A binder for this site on a DUF4351 domain-containing protein from Pseudomonadota faced a mixed chemical problem. The target's helices presented leucines among arginines and acidic residues, so a partner had to cover nonpolar surface while accommodating charges of both signs.

Target sequence: QGIQQGIQQGIQQGIQQGRVEGRHEGEALLLARLLARRFGPLPDWVDQRLAQASDDELNSWGEAMLSAPTLAAVFSERQH

Starting 72-residue minibinder: SEEEEEEEEEEEEEKRYIIEFFNRIYKRLVDRYRRFLERSSSLSEEYKRAIRERLKEEKETLRELLEELLEN

Predicted complex (target, then binder):
Amino acid sequence: QGIQQGIQQGIQQGIQQGRVEGRHEGEALLLARLLARRFGPLPDWVDQRLAQASDDELNSWGEAMLSAPTLAAVFSERQH
Amino acid sequence: SEEEEEEEEEEEEEKRYIIEFFNRIYKRLVDRYRRFLERSSSLSEEYKRAIRERLKEEKETLRELLEELLEN
């Protein structure tokens, strides 16, 4: 019973940490879906770039993809 | 049922989350074009019109992407 309580408490703590990280991860996943919709299947480096991105970078790339002619252009534009 | 209510609350939170993300993108888009037009005061009206049409197209693209996500 004590072991089962410890496991359940560990699961609950993981859910809470996942929700905080999940918001950022959710935005990165959302952006990845949008990029794939516009530019086709994404190369592996895109996932790594999105995983390392700040919130500001995610917002900026979401804007950039609306006018960028290629996937690479989305990530090469500098924020002014 | 409680399970059905919890699923509806989670769906509403997800929709709110998606809308907030798109609102931030929209604000950045509009602010960028506003700054372009302010810097373009010496350009022809034909060029300024093209810039405004591009903004309109990007707004439509953003709206269509949002609608597709909310329907899924």

All structures and binding effects described here came from computation rather than experiment.

In the starting model, the binder's first helix laid Y17, I18, F21, F22 and I25 against the target, while R24, R28 and R32 paired with acidic groups. Its second helix covered target L30, L34, R37, L66 and S67. Each round mutated the working design, meaning the best sequence so far, and was judged against it.

## Round 1: F21I/E58P/L69P

F21I/E58P/L69P ranked far worse and gave no reliable complex. Binder F21 had rested on target E27, L30 and N59, binder E58 on target L66 and S67, and binder L69 on target L30 and L34. Proline lacks the amide hydrogen that stabilizes helices, so the second helix may have suffered, although losing the aromatic ring could also have mattered.

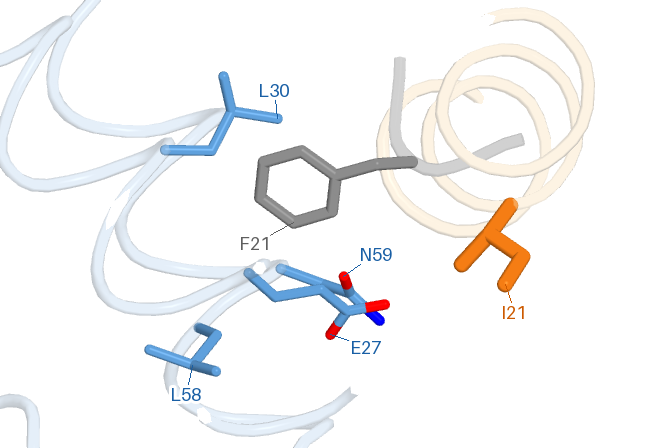
F21I overlaid on the earlier pose, with the old side chain gray, the new one orange and target E27, L30, L58 and N59 blue. In every panel, a dashed line is a polar contact in that particular model; the description keeps to bonds found in a majority of the models.

## Round 2: R28Y

R28Y lowered predicted affinity. The arginine had formed salt bridges with target D56 and E63 while lying against N59 and S60, and the variant could not be placed with confidence. Neutral tyrosine probably suited this acidic patch less well.

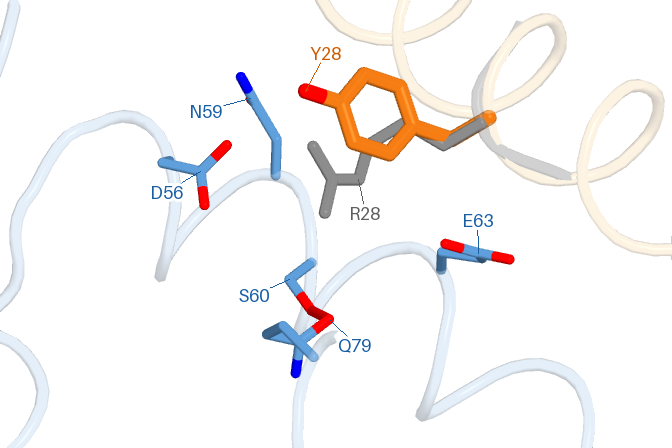
R28Y overlaid on the earlier pose near target D56, N59, S60 and E63.

## Round 3: R24D/L69M

With R24D/L69M, predicted binding was essentially unchanged, and neither mutation was kept. Binder R24 had paired with target E27 and hydrogen-bonded to N59. Aspartate sat near the like charge of target E27 but paired with target R23, as binder E20 now did too. Methionine retained target L30 and L34 and added R33. Gains and losses may have cancelled.

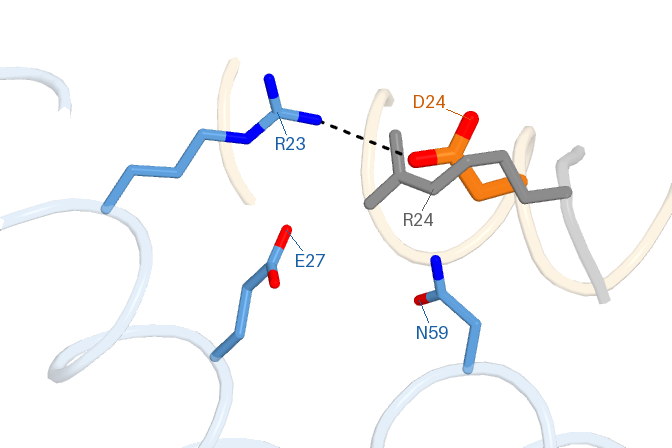
R24D beside target R23, E27 and N59.

## Round 4: I25Q

The I25Q variant was expected to be a much weaker binder. Isoleucine had packed against target G62 and E63, and no dependable binding mode remained. Glycine leaves a helix surface open to close approach, where a polar amide would plausibly be costly to bury.

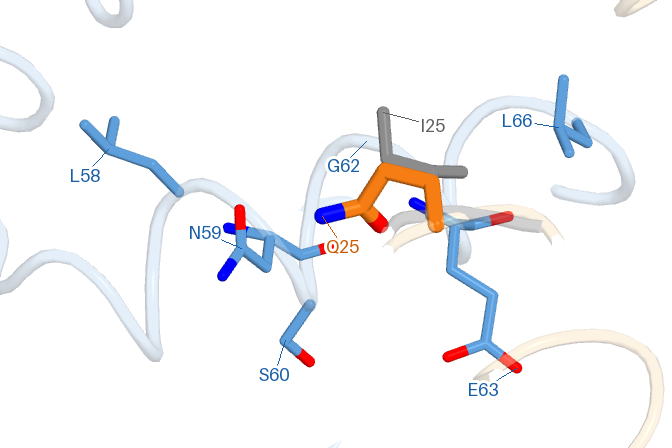
I25Q overlaid on the earlier pose near target N59, G62 and E63.

## Round 5: I25V/E58F/L65E

I25V/E58F/L65E sharply reduced predicted binding, leaving the binder's placement uncertain. The mutations shortened the side chain over target G62, put a ring beside target L66 and S67, and introduced a charge where leucine had met target L34. Any of them could have been responsible.

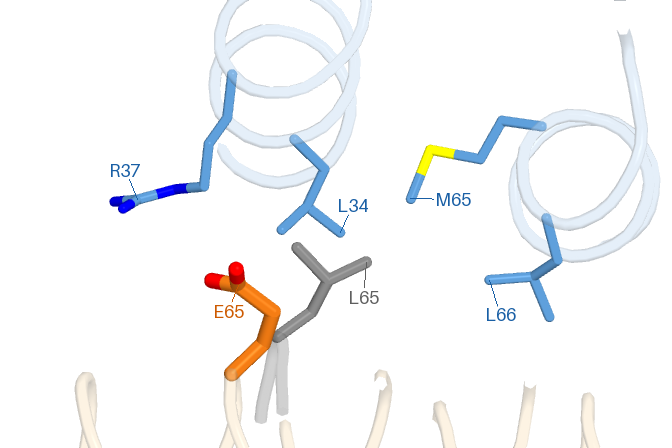
L65E overlaid on the earlier pose near target L34, R37, M65 and L66.

## Round 6: L29K/E68Q/L69A

L29K/E68Q/L69A ranked about the same and was not adopted. Lysine lay against target E63 and L66, which leucine had only grazed. Glutamine replaced the salt bridge to target R37 with a hydrogen bond, and alanine largely withdrew from target L30 and L34. Elsewhere, binder R28 gained a hydrogen bond and Y17 lost one. Neither binder E68 nor L69 appeared indispensable.

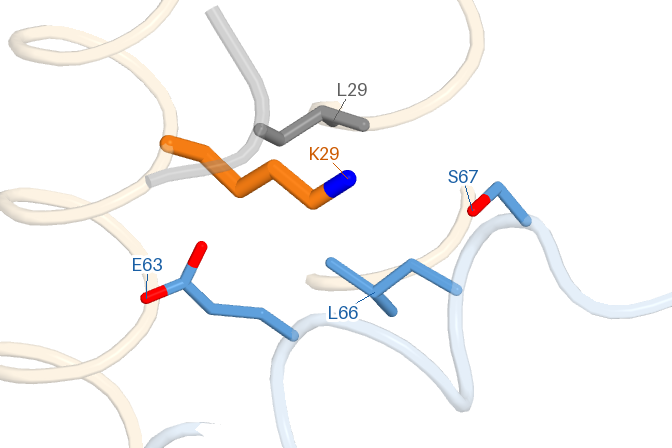
L29K beside target E63, L66 and S67.

## Round 7: R32N

Predicted affinity was far lower after R32N, and no convincing complex emerged. Arginine had lain against target E63 and formed a salt bridge with it. Short, uncharged asparagine could not reproduce that pairing, which probably explained the loss.

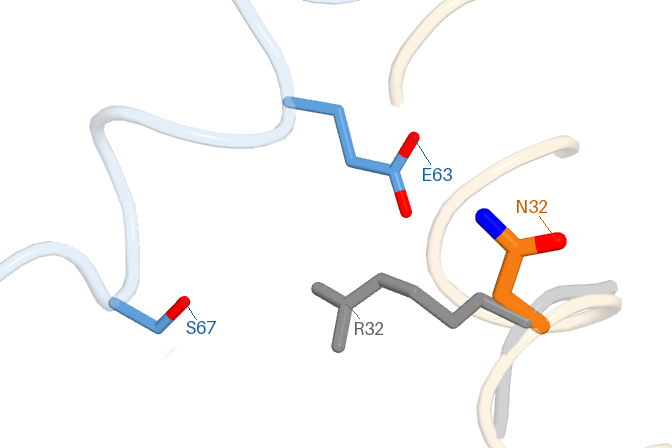
R32N overlaid on the earlier pose near target E63 and S67.

## Round 8: I25S

I25S made predicted binding much weaker, with no well-defined bound arrangement. Small, polar serine was unlikely to cover target G62 and E63 as isoleucine had. Together with I25Q, this suggested that the position required nonpolar bulk.

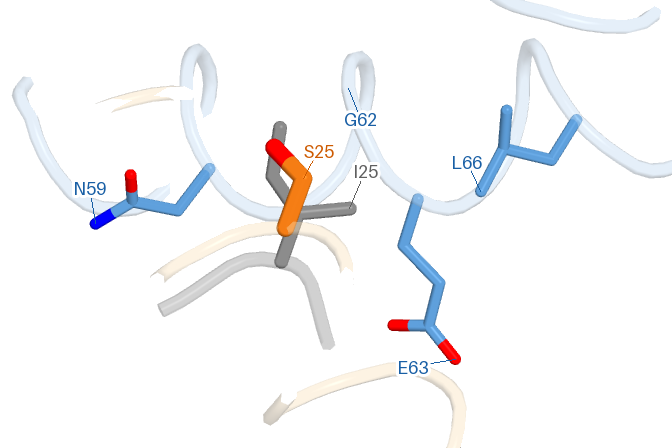
I25S beside target N59, G62, E63 and L66.

## Round 9: Y17F

Y17F ranked far better and became the working design. Tyrosine had hydrogen-bonded to the backbone of target R23 and E27. Phenylalanine lost those bonds but kept the packing against target R23, G26 and E27. One interpretation was that stripping water from the hydroxyl had cost more than its bonds repaid.

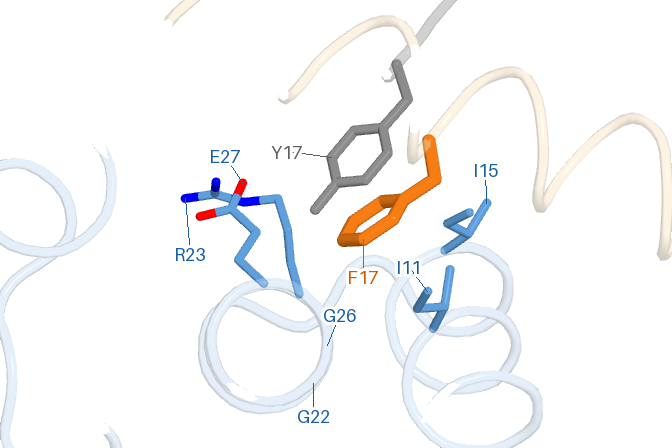
Y17F beside target R23, G26 and E27.

## Round 10: N72Q

N72Q left predicted affinity about level and was set aside. Neither amide at the binder's terminus touched the target persistently, consistent with the lack of effect.

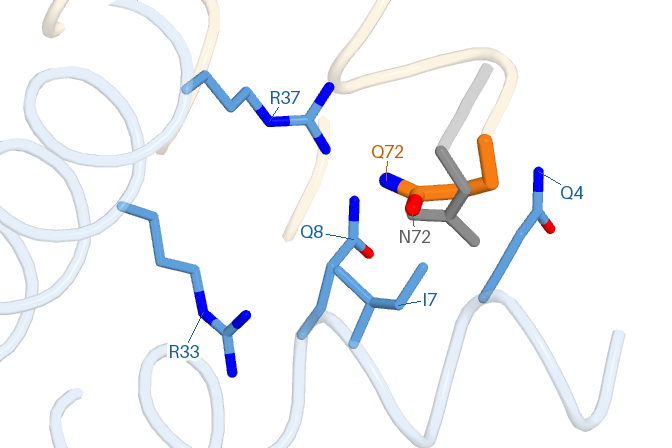
N72Q with target Q4, I7, Q8, R33 and R37.

## Round 11: R16A/L69E

Predicted binding improved with R16A/L69E, and both mutations were carried forward. Binder L69 had touched only target L30 in the working design. Glutamate lay along target L30 and L34 and formed salt bridges with R33 and R37, matching a nonpolar patch with a basic rim. Binder position 16 made no lasting contact before or after, so L69E was the likelier contributor, though it was not tested alone.

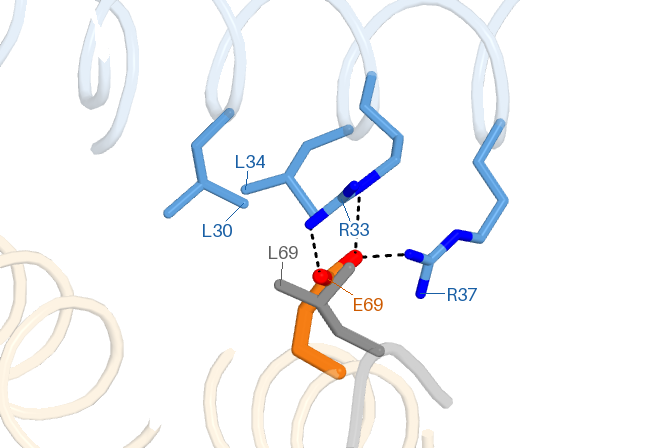
L69E beside target L30, R33, L34 and R37.

## Round 12: F22W/L65E

F22W/L65E gave a far lower predicted affinity. Tryptophan kept the contact with target L34 and added L30, while glutamate, replacing a leucine against target R38, paired with R37 and R38. These added contacts did not explain the decline. Crowding by the larger ring or partial burial of the charge might have.

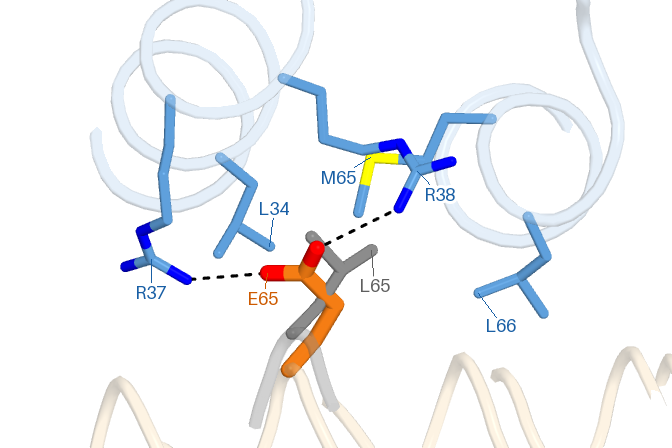
L65E beside target L34, R37, R38 and M65.

## Round 13: T61I/E68D

T61I/E68D made no appreciable difference to predicted binding, so the working design stood. Isoleucine kept threonine's contact with target L66 and reached R38, aspartate preserved the salt bridge to target R37, and binder L29 settled against target L66. The extra packing brought no evident benefit.

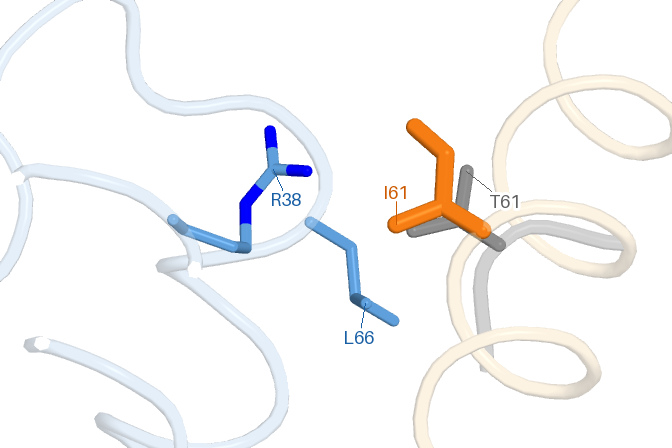
T61I beside target R38 and L66.

## Round 14: I18L/E69Q

I18L/E69Q was expected to produce a far weaker binder. Leucine touched target L30, as isoleucine had. Glutamine stayed on target L34 but left L30, and exchanged the salt bridges to target R33 and R37 for a hydrogen bond to R33. This supported a role for the negative charge, although altered shape at binder position 18 could not be excluded.

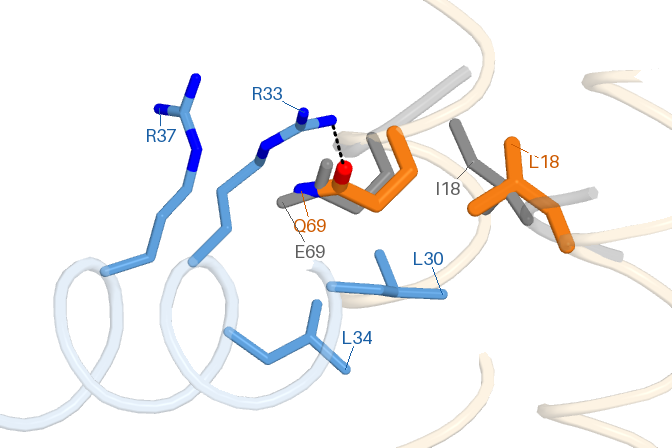
E69Q and I18L beside target L30, R33, L34 and R37.

## Round 15: F22M/E68A/N72Q

F22M/E68A/N72Q raised predicted affinity, and all three entered the working design. Methionine took over the contact with target L34, alanine touched target R37 without the former salt bridge, and the terminal residue remained free. Binder I25 gained contact with target N59, and binder L65 with target R37. Flexible methionine may have let the helices settle closer, but no mutation could be credited individually.

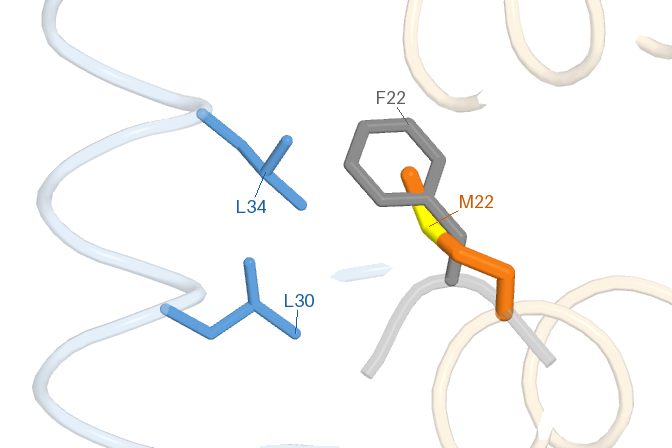
F22M beside target L30 and L34.

## Round 16: F17L/L29V/T61I

F17L/L29V/T61I ranked roughly level with the working design and was not retained. Leucine kept target G26 and E27 but lost R23, which also parted from binder E20. Valine, like its predecessor, scarcely reached target E63 and L66, while isoleucine again added target R38. New packing of binder F21 on target L58 and binder L65 on target L34 may have offset the losses.

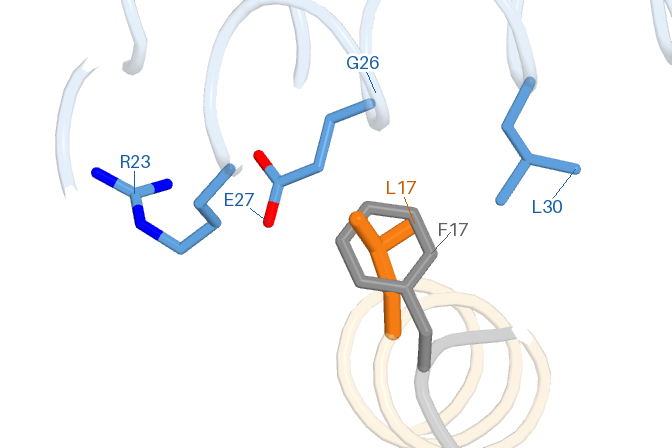
F17L beside target R23, G26, E27 and L30.

## Round 17: E13K/R28S/A68P

Predicted binding was weaker with E13K/R28S/A68P. Binder position 13 stayed clear of the target, while serine offered only a hydrogen bond to target E63 in place of arginine's salt bridges to D56 and E63. Proline still touched target R37, but binder M22 and E69 left target L34 as the binder's own L66 moved in. The lost charge echoed round 2, although helix distortion may have contributed.

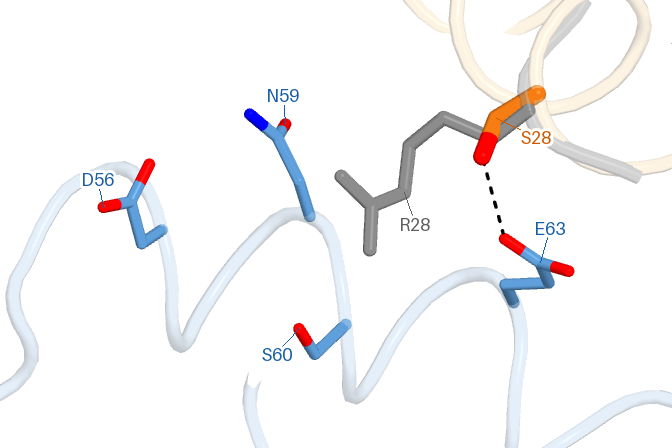
R28S beside target D56, N59, S60 and E63.

## Round 18: I25V/R32Q/L65Q

I25V/R32Q/L65Q ranked much worse and yielded no trustworthy complex. The mutations trimmed the side chain over target N59, G62 and E63, removed a charge paired with target E63, and put an amide where leucine had met target R37, R38 and M65. Their effects could not be separated.

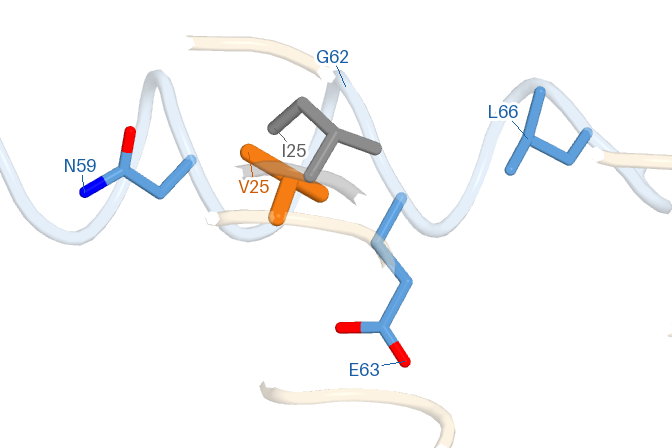
I25V overlaid on the earlier pose near target N59, G62, E63 and L66.

## The resulting interface

The best design came from round 15. It carried R16A/Y17F/F22M/E68A/L69E/N72Q and ranked far better than the start.

Final sequence: SEEEEEEEEEEEEEKAFIIEFMNRIYKRLVDRYRRFLERSSSLSEEYKRAIRERLKEEKETLRELLEAELEQ

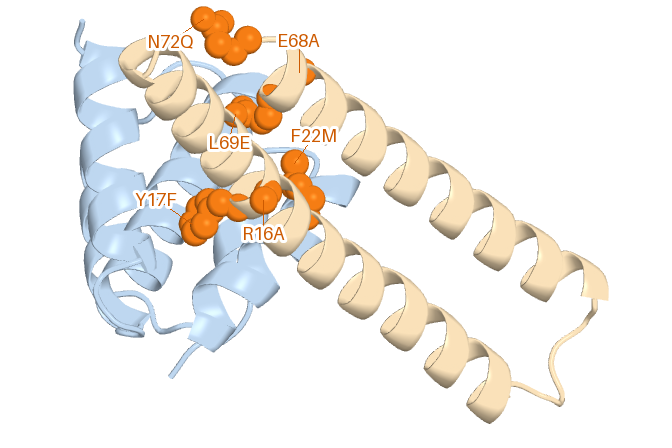
The final complex, with the target pale blue, the binder pale orange and side chains that differ from the start as orange spheres.

The predictions favored nonpolar side chains over the target's helical glycines: phenylalanine rather than tyrosine at binder position 17, over target G26, and isoleucine at position 25, over target G62. Between them, binder I18, F21 and M22 covered target L30 and L34, while binder T61 and L62 met target L66. Complementary charges flanked this core, with arginines at binder positions 28 and 32 facing the acidic patch of target D56 and E63. Evidence from combined mutations also favored glutamate at binder position 69, facing target R33 and R37, and leucine at position 65. Binder positions 29, 61, 68 and 72 were more permissive.

The clearest changes to avoid, by these predictions, were a polar residue at binder position 25 and the loss of arginine at 28 or 32. Polar residues at 65 and prolines in the second helix also consistently accompanied weaker predicted binding, though always alongside other mutations.